Mutating a nanobody against a Valsaceae methyltransferase domain

The nanobody covered a helical stretch and the neighbouring strands of a methyltransferase type 11 domain-containing protein from Valsaceae, a surface mixing hydrophobic and charged side chains. All structures were modelled, and every effect on binding was a computational judgement of the predicted interface, with nothing measured.

Target: MANSRYVVEDSEEEWNHELPFDYIHLRLMFSCFSSYKSMVKKAFEHLRPGGWVEYQEFSLEVLGVDEYSQAALRDDPTAYQGWMNLMREGSLKLGRDIDVTPKLKDWLTEAGFVDVVEKRILVPISAWSSDPLEQELGRLHQENLYNAVEAVIKMFYAAGMTQEEVQKYIADYRNNLYDPRLKIYHPWVVVYGRKPYPGEGGNVQSETECGTEANGAKD

Starting nanobody: QVKLEESGGGLVQAGGSLRLSCAASGRDFDFHPTGWFRQTPGKERELVAAIFEAFGEIHYADSVKGRFTISRDNAKSTVYLQMNSLKPEDTAVYYCAARDIGDIGSYWGPGTQVTVSS

The predicted pose of the binder on its target:
Amino acid sequence: MANSRYVVEDSEEEWNHELPFDYIHLRLMFSCFSSYKSMVKKAFEHLRPGGWVEYQEFSLEVLGVDEYSQAALRDDPTAYQGWMNLMREGSLKLGRDIDVTPKLKDWLTEAGFVDVVEKRILVPISAWSSDPLEQELGRLHQENLYNAVEAVIKMFYAAGMTQEEVQKYIADYRNNLYDPRLKIYHPWVVVYGRKPYPGEGGNVQSETECGTEANGAKD
Amino acid sequence: QVKLEESGGGLVQAGGSLRLSCAASGRDFDFHPTGWFRQTPGKERELVAAIFEAFGEIHYADSVKGRFTISRDNAKSTVYLQMNSLKPEDTAVYYCAARDIGDIGSYWGPGTQVTVSS
Repeated sequence: MANSRYVVEDSEEEWNHELPFDYIHLRLMFSCFSSYKSMVKKAFEHLRPGGWVEYQEFSLEVLGVDEYSQAALRDDPTAYQGWMNLMREGSLKLGRDIDVTPKLKDWLTEAGFVDVVEKRILVPISAWSSDPLEQELGRLHQENLYNAVEAVIKMFYAAGMTQEEVQKYIADYRNNLYDPRLKIYHPWVVVYGRKPYPGEGGNVQSETECGTEANGAKD
Repeated sequence: QVKLEESGGGLVQAGGSLRLSCAASGRDFDFHPTGWFRQTPGKERELVAAIFEAFGEIHYADSVKGRFTISRDNAKSTVYLQMNSLKPEDTAVYYCAARDIGDIGSYWGPGTQVTVSS
């Protein structure tokens, strides 16, 4: 069956579509939403029963594959993990927490989605891999990372860096992208779930939030 | 025991078309990421086309852009390469490569020969 599909990127605008969607695909750029949790709830409301939502986002946690890379991520503030930490610190001061990937599965479940799945696709930050498919993926991601650092400068300022510190940090970050000894994966996290059909998933019990419990059988 | 297997290769006249298929067997397979590579004798494998989910992007080598189309049908656990306007320079062994969710490293098919005669 051909299905309606809705893609949301970098937008918190009001959803004006009165007919439910069969599928909602959210391609998330961290820094763009003031409340990811409310966007999950909005997606649930706008889906037909049996419809699917899918979120995609890069993790703020990166992985070193050998001892050199792991030590750099731990000890060198210009290695990729340091950049992610500063971006999160700045985003918190700007009124939002961009560290959403660890929370998406729980948020989908809380909103009522079922069959919730989280997938992690390991994306190299450069062409360091001996695997030709990973080399090409890494080459593309390296270009994206090289360009993306300037788009997040406001977060560096919010984290307390001066203009001179930002400029030096960007240069050091870019030099590290081309260090062939840094063998780092940047996980791309995909989380999806299905809106249940009416009555699916068994009985829904009556209960109050933070509240009163009924004693004895009612049914 | 995931296995990738290409099919659809063969001999074709210049200007013709072929459609390559790459099917996964052994278990359900999501092709994340996936691509087609080709190799002529004495040269290294080169990327022809790829689908990279992280960027919502389909990538083609400059030499095939506008002539080749990669696509994926996850319901059939299959990736395709539609090759149009074939040239003798496209003669090569074509390989499918893909990674499944959660795996490190890629699976590769044994390859299929494409020969374009002038």

Numbering runs sequentially along each chain, not by an antibody scheme. Mutations are always in the nanobody, and residues numbered 119 or higher are always the target's. The starting design was the first baseline.

The first mutant was E53D+H59N+G102S. In CDR2, Glu53 touched Ile121 and hydrogen-bonded through its backbone to target Arg27, while His59 lay against Leu140. CDR3 Gly102 grazed Arg120. Neither mutant nor baseline was clearly the better predicted binder, so the baseline stayed. Asp53 kept the backbone bond, but the side-chain contacts went, suggesting they mattered little.

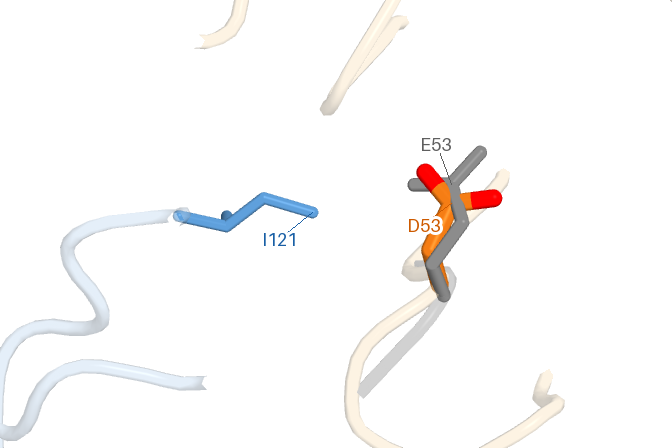
E53D beside target Ile121, with the old side chain gray, the new one orange and target residues blue. Each close-up shows one of several predicted models, with close polar atoms joined by dashes; some don't hold up in repeat predictions, and the text doesn't count them.

D30E+G35N changed CDR1, where Asp30 formed a salt bridge with Lys119 and Gly35 skimmed Leu133. This mutant was predicted to bind far more weakly. It had no reliable pose, leaving the cause uncertain.

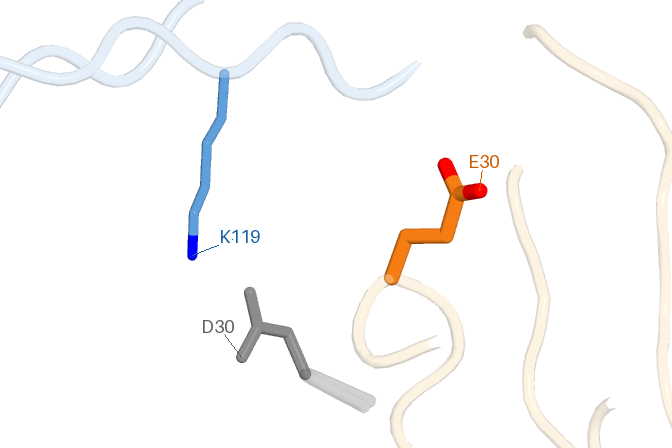
D30E laid onto the baseline pose, with target Lys119.

R99W+I101L altered CDR3. Arg99 paired with Glu134 and hydrogen-bonded to the Leu122 backbone, and Ile101 rested on Lys119. With these mutations, the nanobody was predicted to bind less avidly. Trp99 contacted Ile121, Leu122, Glu134 and Leu137, and Leu101 added Ile121 and Val190, but the Asp30 salt bridge disappeared. The extra packing perhaps failed to repay the lost polar bonds.

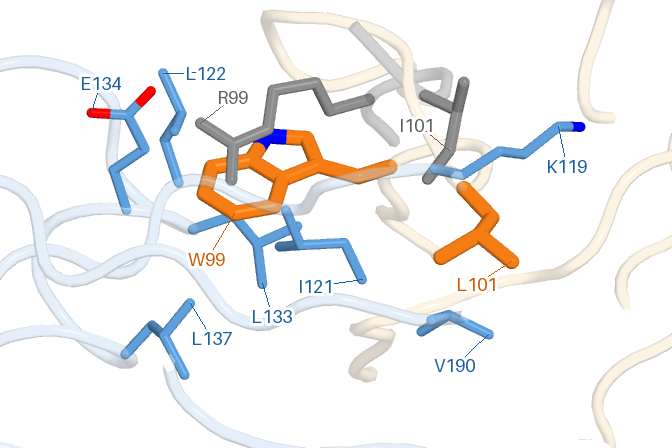
R99W and I101L among target Lys119, Ile121, Glu134, Leu137 and Val190.

R99L+I104V replaced the same arginine along with CDR3 Ile104, which lay on Leu122. In silico, the pair raised affinity, and this mutant became the baseline. Leu99 nestled among Ile121, Leu133, Glu134 and Leu137, while Val104 met Tyr185. Nanobody Asp28 took over the Lys119 salt bridge. Leucine may fit this largely hydrophobic patch better than bulky tryptophan, though neither was tested alone.

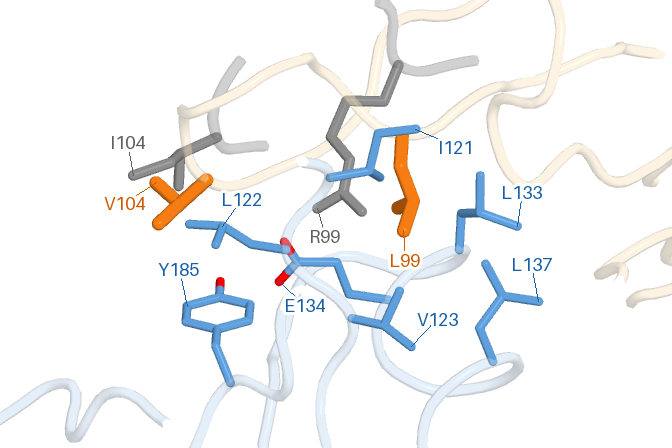
R99L and I104V with target Ile121, Leu122, Leu133, Leu137 and Tyr185.

D100T+S106T changed CDR3 Asp100, barely in reach of Ile121, and Ser106, which hydrogen-bonded to Asp131 and touched Leu133. The mutant underperformed the baseline in the prediction. Thr106 kept its side-chain bond but lost the backbone one, and nanobody Gly105 lost its bond to Glu134. Threonine's branch may have nudged the loop away.

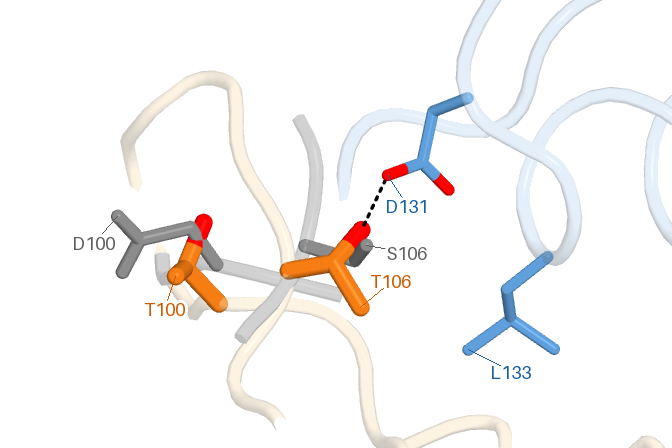
S106T and D100T, with target Asp131 and Leu133.

A97M+V104K replaced CDR3 Ala97, against Leu133, and Val104, against Tyr185. Of the two designs, the baseline was by far the better predicted binder. Met97 additionally reached Pro132 and Lys104 reached Leu122, but the pose shifted, possibly to accommodate the longer side chains.

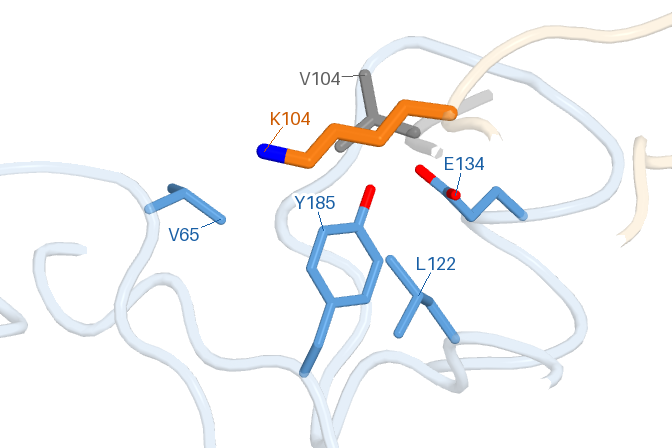
V104K with target Leu122, Glu134 and Tyr185.

H32F+A54L changed CDR1 His32, on Ile121, and CDR2 Ala54, on target Phe58 and Trp188. Computed binding was weaker than the baseline's. Phe32 still touched Ile121, Leu54 traded Phe58 for Val123, and nanobody Phe31 lost its packing. The extra bulk may have unsettled both loops.

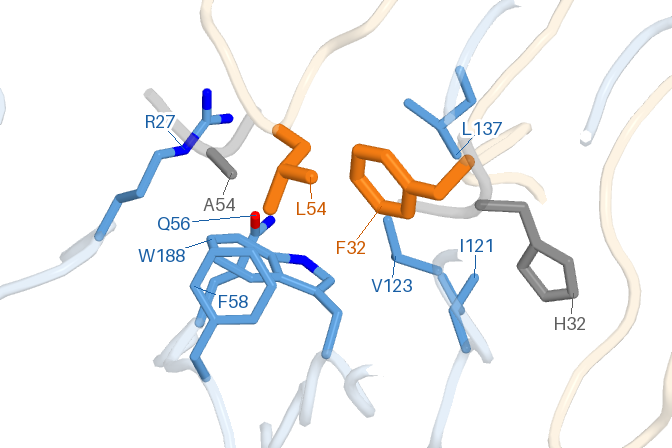
A54L and H32F with target Phe58, Ile121, Val123 and Trp188.

F31M+G35W+D103S replaced CDR1 Phe31, which lay on target Glu54, Val190 and Tyr192. Gly35 and CDR3 Asp103 had only brushed Leu133 and Leu122, respectively. The mutant was expected to bind much less avidly. Met31 hardly reached the target, Trp35 pressed on Leu133 and Leu137, and the pose moved. Both Gly35 replacements fared badly, hinting at little room there.

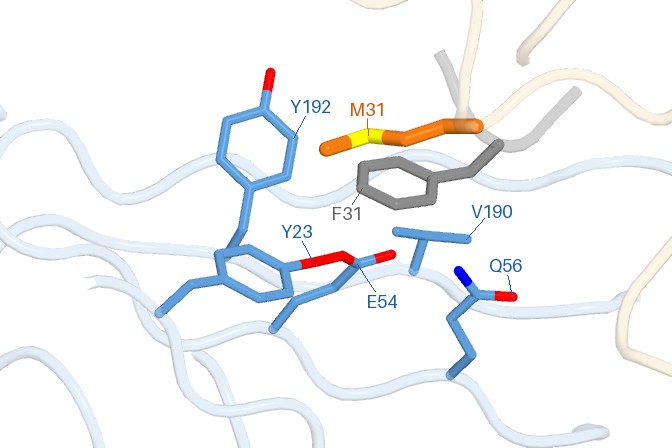
F31M with target Glu54, Val190 and Tyr192.

D100E+D103F+S106Y changed two marginal CDR3 aspartates and the serine bonded to Asp131. In silico, affinity fell sharply, and no dependable pose emerged. Tyrosine plausibly could not reproduce serine's close hydrogen bonding, although the other mutations may share the blame.

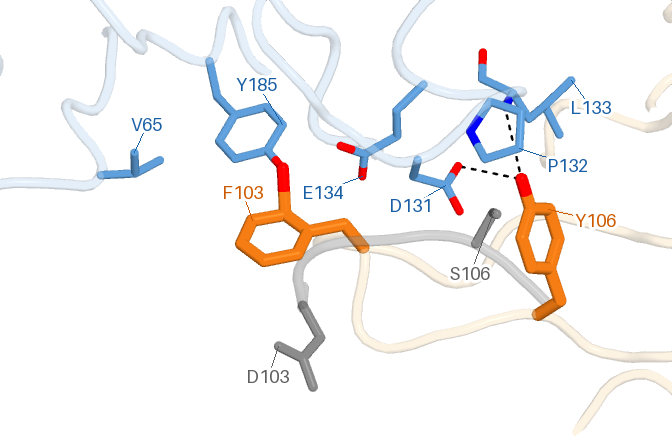
S106Y and D103F with target Asp131, Leu133 and Tyr185.

D30P+G102N changed residues whose backbones now hydrogen-bonded to Lys119 and Arg120, respectively. The mutant's modelled binding fell short of the baseline's. Asn102 kept its bond and added another, but Pro30 let go of Lys119. Proline lacks an amide hydrogen and restricts the backbone, which may explain the loss.

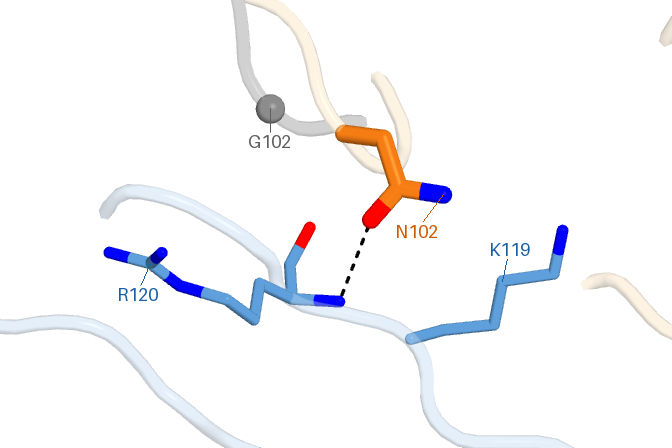
G102N with target Lys119 and Arg120.

P33I+D100V+G102E replaced CDR1 Pro33, on Ile121 and Leu137, along with peripheral Asp100 and the glycine bonded to Arg120. The mutant was the better predicted binder and became the baseline. Ile33 touched Leu137, Val100 made no lasting contact, and Glu102 kept the backbone bond while lying along Arg120. Nanobody Asp30 regained its Lys119 salt bridge, and His32 hydrogen-bonded to that lysine too. Removing proline may have let CDR1 resettle, and glutamate suits a basic neighbour, but the contributions could not be separated.

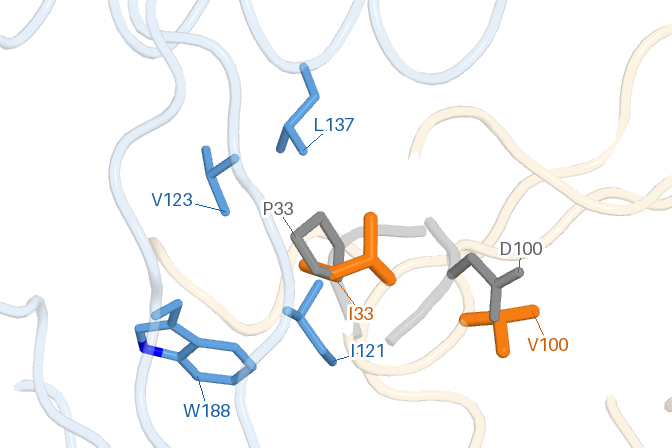
P33I and D100V with target Ile121, Val123 and Leu137.

E53D+A54L revisited CDR2. Glu53 now hydrogen-bonded to target Gln56 and touched Trp188, despite the like charge of target Glu54 nearby. Ala54 sat on target Phe58 and Trp188. The mutant was predicted to bind more weakly. Asp53 held only a backbone bond to target Arg27, while Leu54 added Val123. Leucine was again a suspect, though aspartate's shorter reach may have mattered in this pose.

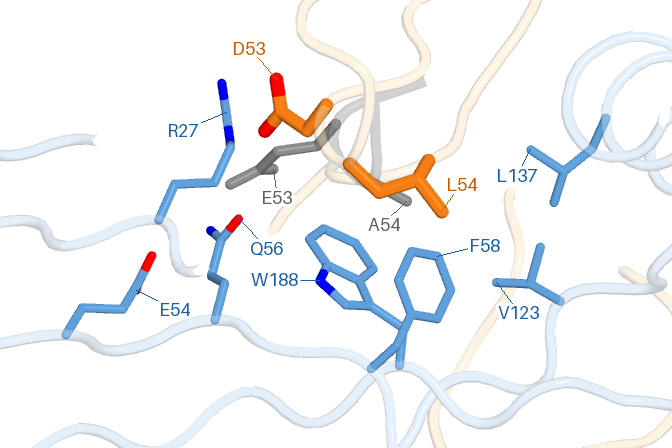
A54L and E53D with target Arg27, Gln56, Phe58 and Trp188.

E57Q+G105P changed CDR2 Glu57, which grazed Leu140, and CDR3 Gly105, backbone-bonded to Glu134. The mutant was expected to bind about as before, so the baseline stayed. Gln57 remained marginal and Pro105 lost the bond, which was apparently dispensable or offset by new packing elsewhere.

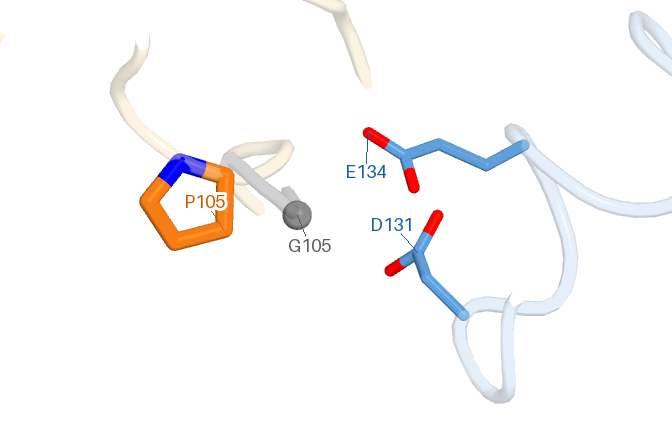
G105P with target Asp131 and Glu134.

F55N+A97F replaced CDR2 Phe55, set among target Phe58, Leu137, Leu140 and His141, and Ala97, now barely reaching Leu133. In silico, affinity dropped steeply, with no trustworthy pose. Losing the aromatic anchor, crowding position 97, or both could account for it.

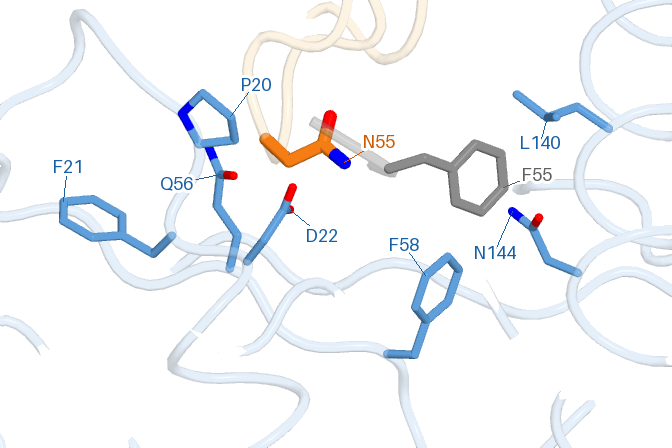
F55N laid onto the baseline pose, with target Phe58, Leu140 and Asn144.

I33L+D103R changed Ile33, on Leu137, and Asp103, at the fringe of Leu122. The mutant roughly matched the baseline's predicted binding and was not carried forward. Leu33 kept Leu137 and added Trp188, while Arg103 found no steady partner, which probably explains why reversing that charge mattered little.

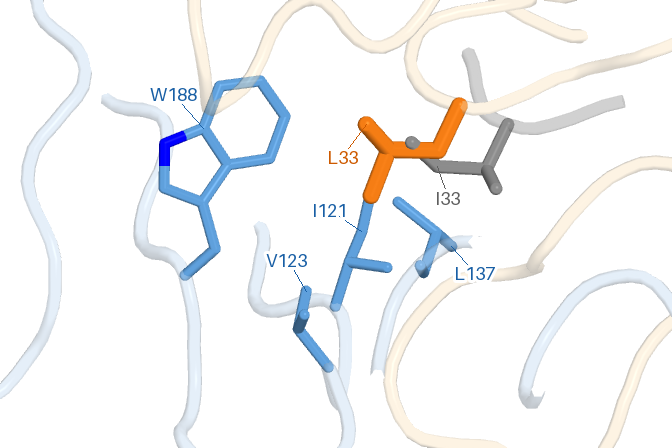
I33L with target Ile121, Leu137 and Trp188.

The best design overall carried P33I+R99L+D100V+G102E+I104V. It had a confidently modelled interface and was predicted to bind far better than the start.

Final nanobody: QVKLEESGGGLVQAGGSLRLSCAASGRDFDFHITGWFRQTPGKERELVAAIFEAFGEIHYADSVKGRFTISRDNAKSTVYLQMNSLKPEDTAVYYCAALVIEDVGSYWGPGTQVTVSS

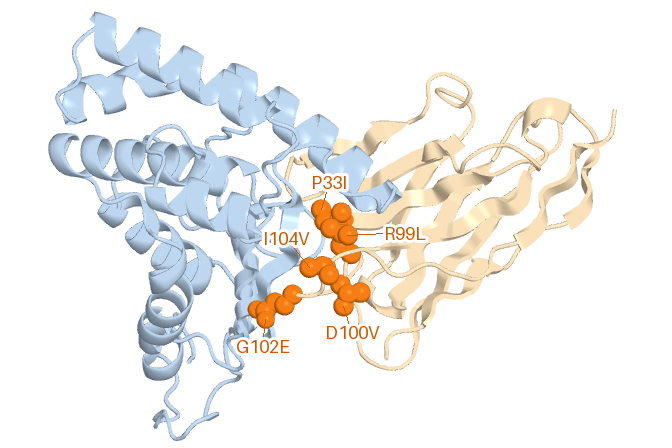
The final complex, with the target pale blue, the nanobody pale orange and changed side chains as orange spheres.

For this target, the predictions favor hydrophobic coverage of Ile121, Leu133, Leu137 and Leu140, supplied by aliphatic side chains at nanobody positions 33 and 99 and phenylalanines at 52 and 55, with framework Phe37 and Trp108 over Pro132. Around that core, they favor polar partners: Asp30 and His32 for Lys119, Glu102 beside Arg120, Glu53 for target Gln56, and small Ser106 for Asp131. Compact Val104 appears to suit Tyr185.

The predictions argue against enlarging nanobody Gly35, Ala54, Ala97 or Ser106, and against tryptophan at 99, proline at 30 or asparagine at 55. Mutations always came in groups, so these assignments remain inferences.